Designing a minibinder against a YqgF/RNase H-like protein

An exposed phenylalanine, on a loop just past the end of a helix, marks the site considered here on the YqgF/RNase H-like domain-containing protein of Megamonas hypermegale. The binder is a 66-residue miniprotein with two helices. All structures and outcomes below are computed predictions, and none comes from an experiment.

Target sequence: MIRMNDCFISIDPGREKTGIAVFSFNGEIYWHGIVSSEKLLDKINQLIDNFFIKLLVIGSGTSSKQKQRLLKENFPLLDFTVVDEYRTTDEARKLYFKDNPPRGWKRLLPLGMQTPPVPVDDYAAIAIGKKYLKLHNDI

Starting binder: SALEELVEELKRQEYHRLARISEARIERLGGKGAPEAEIAEIRQEFYRRFDAFSAEMEARLARLQQ

In the starting model, both binder helices lie against target Phe52 and a second nonpolar patch at Pro76 and Leu77. The target's charged Arg3, Asp6, Lys54 and Asp79 border these surfaces. Each variant edits the binder and is compared with the parent, meaning the best design so far.

1. Problem: What does Ile42Leu do in the second helix? Solution: The variant ranks lower, and the starting design remains the parent. Ile42 only grazes target Leu77, yet with leucine the binder cannot be placed reliably. So slight a contact does not explain the result.

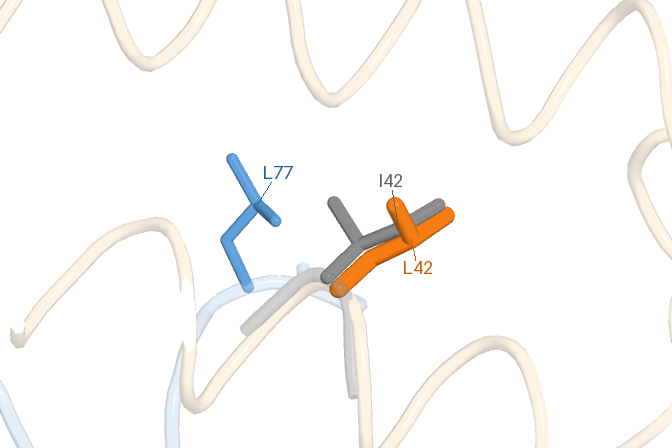
Ile42Leu beside target Leu77, with the old side chain in gray, the new one in orange and the target in blue. Only one of the repeated predictions is pictured each time, with dashes for its possible hydrogen bonds; only those that persist from model to model count as bonds in the text.

2. Problem: How does Glu5Leu fare near the start of the first helix? Solution: It ranks about level and is not kept. Glu5 brushes target Met1, while leucine finds no lasting partner, so the added nonpolar surface appears to go unused. Binder Phe46 also loses its contact with target Leu77.

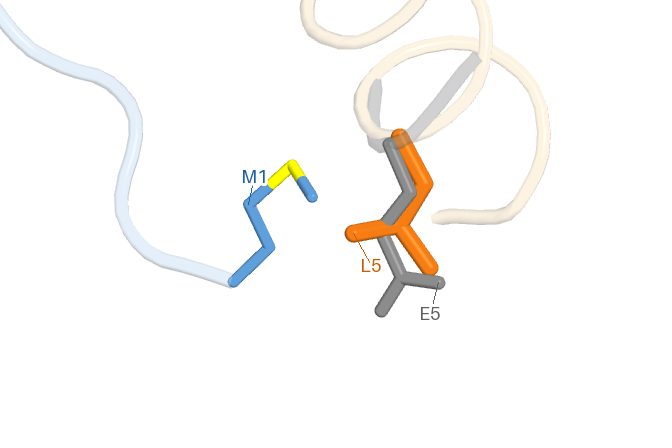
Glu5Leu with target Met1.

3. Problem: What follows from Glu8Phe, one turn further along? Solution: The variant is superior by the score and becomes the parent. Glu8 lies against target Arg3 and forms a salt bridge with it, whereas phenylalanine rests on target Arg3, Met4 and Phe52. Elsewhere, binder Lys11 gains a hydrogen bond to the target's Met4 backbone, and binder Tyr15 reaches target Ile48. Binder Arg12 lets go of target Asn50, and binder Glu58 loses its salt bridge to target Arg3. Broader nonpolar packing seems to outweigh the lost polar contacts.

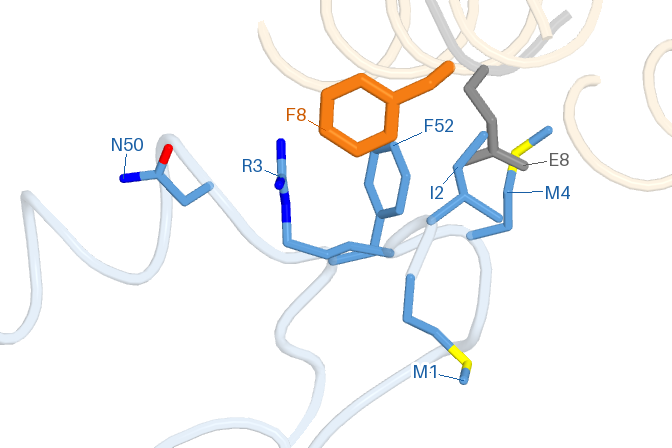
Glu8Phe among target residues including Arg3, Met4 and Phe52.

4. Problem: Does Glu5Asp, which shortens an acidic side chain in the first helix, matter? Solution: The ranking hardly moves, and the parent stays. Neither residue holds a stable contact with the target, although binder Glu4 now settles against target Met1.

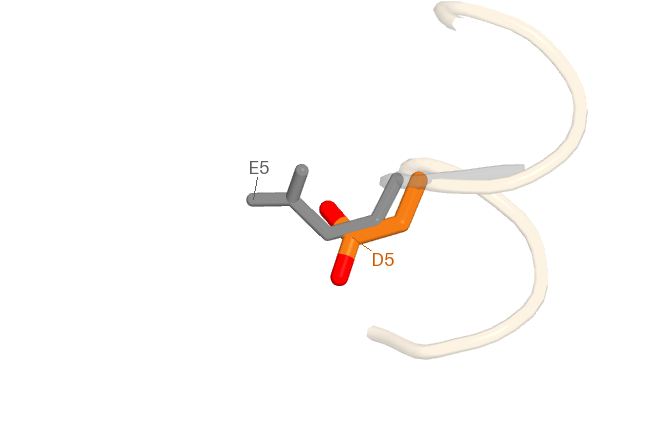
Glu5Asp, with no target residue near enough to draw.

5. Problem: What happens with Tyr15Ile, midway along the first helix? Solution: It ranks far lower and is set aside. Tyr15 lies against target Ile48 and Phe52 and hydrogen-bonds to the target's Ile53 backbone. The variant yields no dependable model of the complex, plausibly because isoleucine has neither the ring's reach nor its hydroxyl.

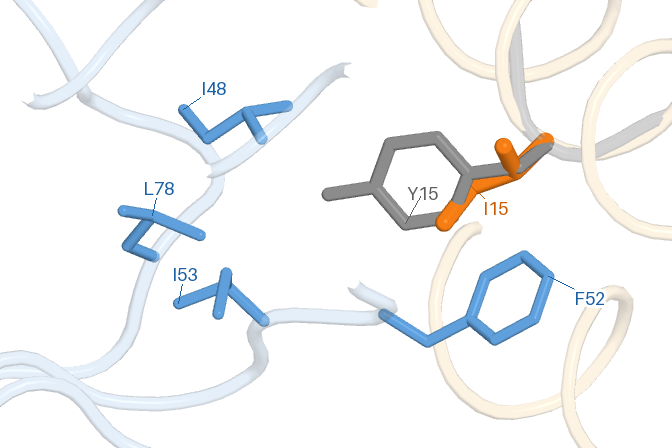
Tyr15Ile laid onto the parent's pose, with target Ile48, Phe52, Ile53 and Leu78.

6. Problem: How does Glu4Asp, at the binder's amino end, compare? Solution: It is roughly equal by the score, so Glu4 stays. A faint touch on target Met4 gives way to packing against target Met1, an exchange that appears to count for little.

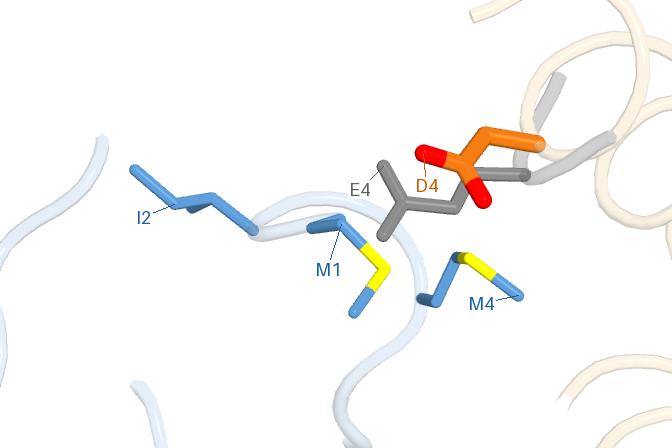
Glu4Asp near target Met1, Ile2 and Met4.

7. Problem: What comes of Glu23Leu, late in the first helix? Solution: This variant ranks higher and is the new parent. Glu23 contacts target Leu77, while leucine covers both that residue and target Pro76. These nonpolar side chains offer a carboxylate no partner, so a hydrocarbon probably suits them better.

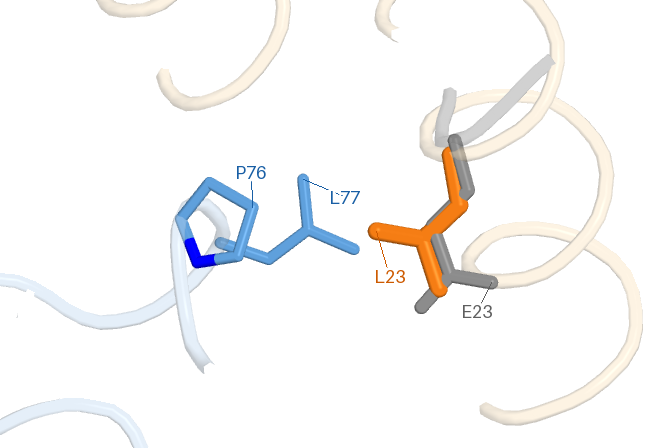
Glu23Leu with target Pro76 and Leu77.

8. Problem: Where does Ala40Glu, in the second helix, leave the design? Solution: It is inferior by the score and is dropped. Neither side chain steadily touches the target, so the contacts leave the cost of this edit unexplained.

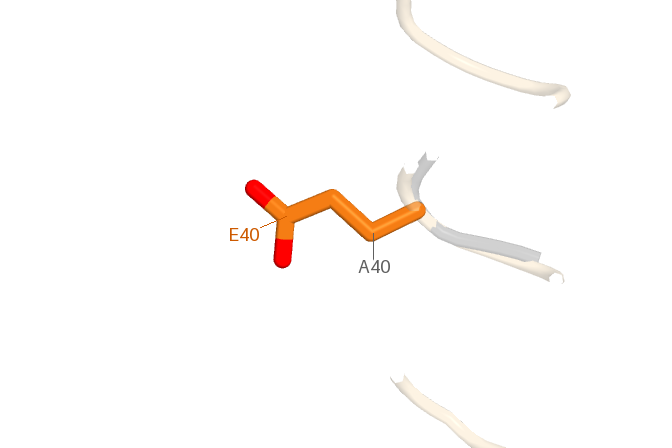
Ala40Glu, with no target residue within drawing range.

9. Problem: What is the effect of Arg43Leu, a turn further along that helix? Solution: The variant ranks far lower, and Arg43 is retained. The arginine hydrogen-bonds to the backbone of target Pro76, lies along target Leu77 and Asp79, and forms a salt bridge with the latter. Leucine can make neither polar interaction, which may be why no convincing bound arrangement is predicted.

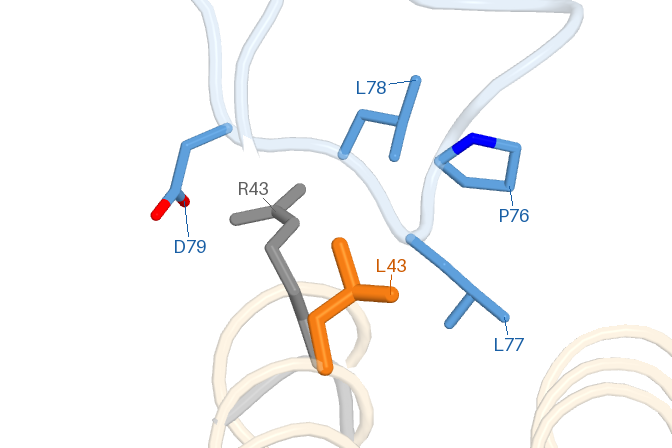
Arg43Leu laid onto the parent's pose, with target Pro76, Leu77, Leu78 and Asp79.

10. Problem: How does the larger ring of Phe50Trp fare in the second helix? Solution: It ranks about the same and is not carried forward. Both rings meet target Phe52. Tryptophan adds a hydrogen bond to target Asp6, but binder Tyr15 loses contact with target Ile48, and the two effects may cancel.

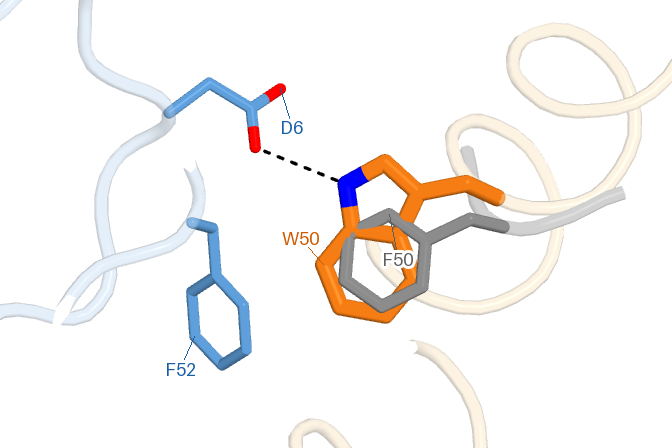
Phe50Trp beside target Asp6 and Phe52.

11. Problem: What does Asp51Leu do at the next position? Solution: It ranks lower, leaving the parent in place. Asp51 sits near the like-charged target Asp6 but forms a salt bridge with target Lys54. Leucine merely skims target Asp6, and binder Lys11 loses its hydrogen bond to target Met4. The lost interactions seem to matter more than any relief from repulsion.

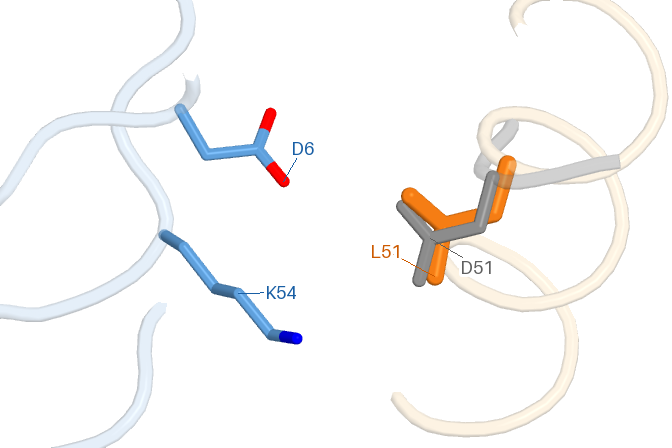
Asp51Leu with target Asp6 and Lys54.

12. Problem: How does Arg12Asn, in the first helix, compare? Solution: The variant is inferior by the score and is not kept. Both residues rest against target Phe52, so the contacts give no clear reason. Arginine's length or its positive charge near target Asp49 may contribute.

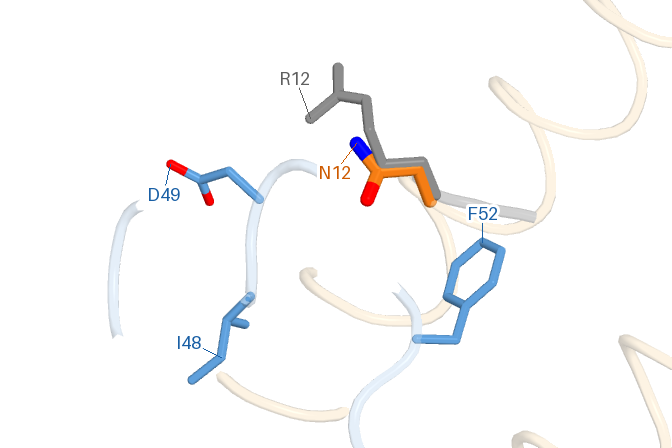
Arg12Asn near target Ile48, Asp49 and Phe52.

13. Problem: What happens when Phe8Leu makes this first-helix position aliphatic? Solution: The design ranks lower, and Phe8 stays. Leucine still contacts target Met4 and Phe52 but trades target Arg3 for Ile2. Since phenylalanine outranks both glutamate and leucine, a broad, flat ring probably fits here in a way that nonpolar character alone cannot match.

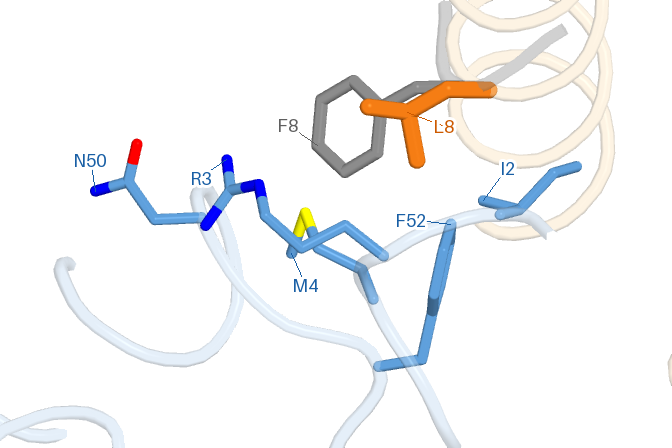
Phe8Leu among target residues including Ile2, Arg3, Met4 and Phe52.

14. Problem: What results from Lys11Met, also in the first helix? Solution: It is inferior by the score and is passed over. Lys11 lies against target Phe52 and donates a hydrogen bond to the backbone of target Met4. Methionine contacts both residues but has no donor in its side chain, suggesting that extra packing does not replace that bond.

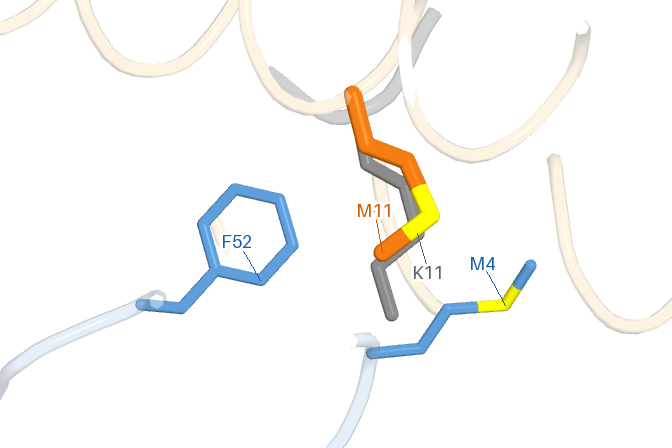
Lys11Met with target Met4 and Phe52.

15. Problem: How does Leu61Pro fare near the end of the second helix? Solution: It ranks far lower and is discarded. Leu61 has only a glancing contact with target Met4, yet the variant's position on the target is uncertain. Proline lacks the backbone hydrogen that a helix uses for bonding, so disruption of the binder's own fold is a likely cause.

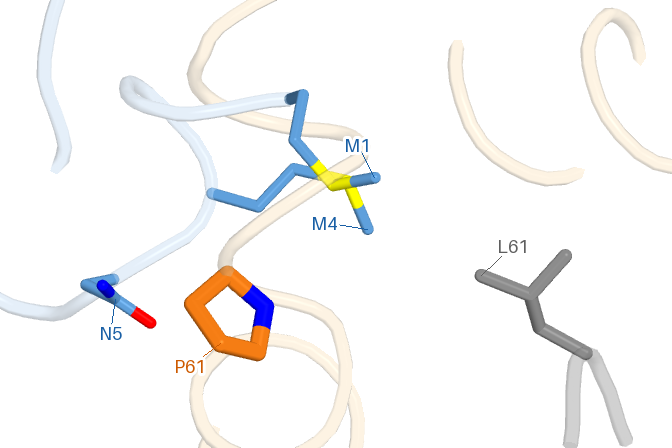
Leu61Pro laid onto the parent's pose, with target Met1, Met4 and Asn5.

16. Problem: What does Lys11Ser, placing a small polar residue in the first helix, do? Solution: The variant is far inferior by the score, so Lys11 remains. Serine scarcely reaches target Met4 and Phe52, the backbone hydrogen bond disappears, and binder Phe8 comes away from target Met4. Losing the packing as well as the bond may explain why serine costs more than methionine.

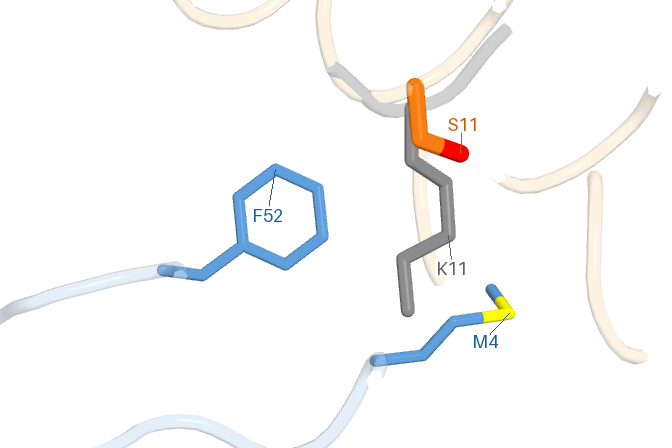
Lys11Ser with target Met4 and Phe52.

17. Problem: What is the effect of Ser22Val, late in the first helix? Solution: It ranks lower and is not adopted. Serine and valine both sit against target Leu77, so the contacts do not account for the difference. Valine's branched shape may fit the space or the helix less comfortably.

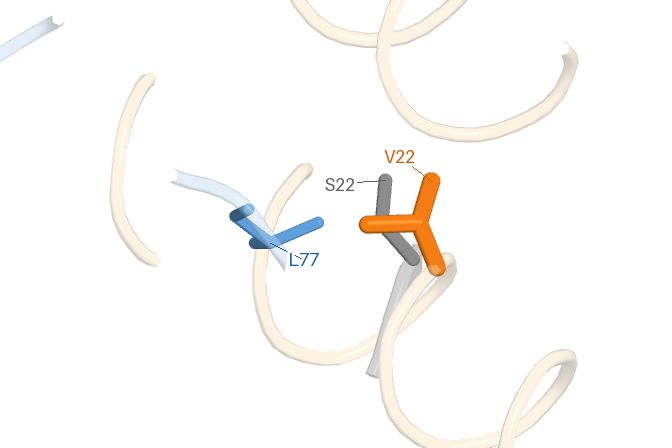
Ser22Val beside target Leu77.

18. Problem: How does Tyr47His, in the middle of the second helix, compare? Solution: The variant ranks higher and becomes the parent. Like tyrosine, histidine leans on target Lys54 and hydrogen-bonds to the backbone of target Leu77. Elsewhere, binder His16 gains contact with target Ile48, while binder Arg43 loses its salt bridge to target Asp79. The smaller ring may let the helices settle differently, but its own contacts do not explain the gain.

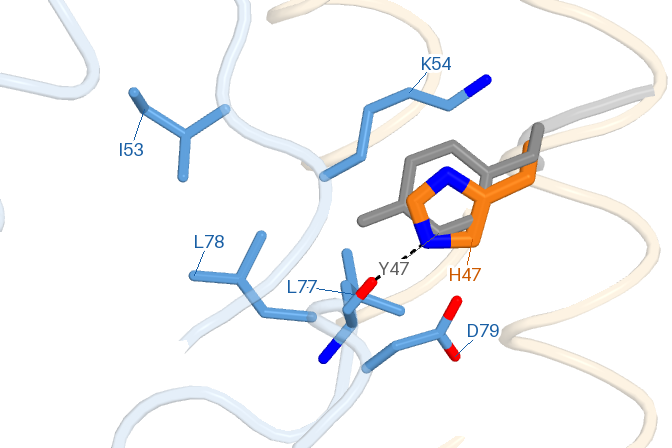
Tyr47His among target residues including Lys54, Leu77 and Asp79.

The best design overall is Glu8Phe/Glu23Leu/Tyr47His. It ranks far higher than the start, and its interface is predicted with confidence.

Final binder: SALEELVFELKRQEYHRLARISLARIERLGGKGAPEAEIAEIRQEFHRRFDAFSAEMEARLARLQQ

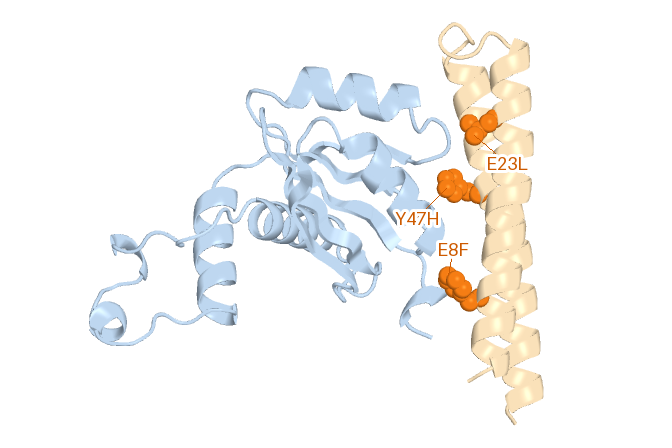
The final complex, with the target in pale blue, the binder in pale orange and the side chains that differ from the start as orange spheres.

The predictions favor a binder that surrounds target Phe52 with rings and long side chains. On the binder, that means phenylalanine at position 8, lysine at 11, arginine at 12, tyrosine at 15, and either phenylalanine or tryptophan at 50. At the target's Pro76 and Leu77 patch, they favor binder Leu23, a small Ser22 and His47, with binder Asp51 nearby to pair with target Lys54.

Binder Lys11, Tyr15, Arg43 and His47 each combine packing with a hydrogen bond to the target backbone, and the nonpolar replacements tried at the first three all rank lower. For Arg43, backbone bonding may matter more than the salt bridge, which the best design lacks. The predictions therefore argue against stripping away these polar groups, shortening the side chains around target Phe52, adding an acid at binder position 40 or putting proline in a helix. Edits at binder positions 4 and 5 make little difference, but Ile42Leu shows that a residue with little target contact is not always free to change.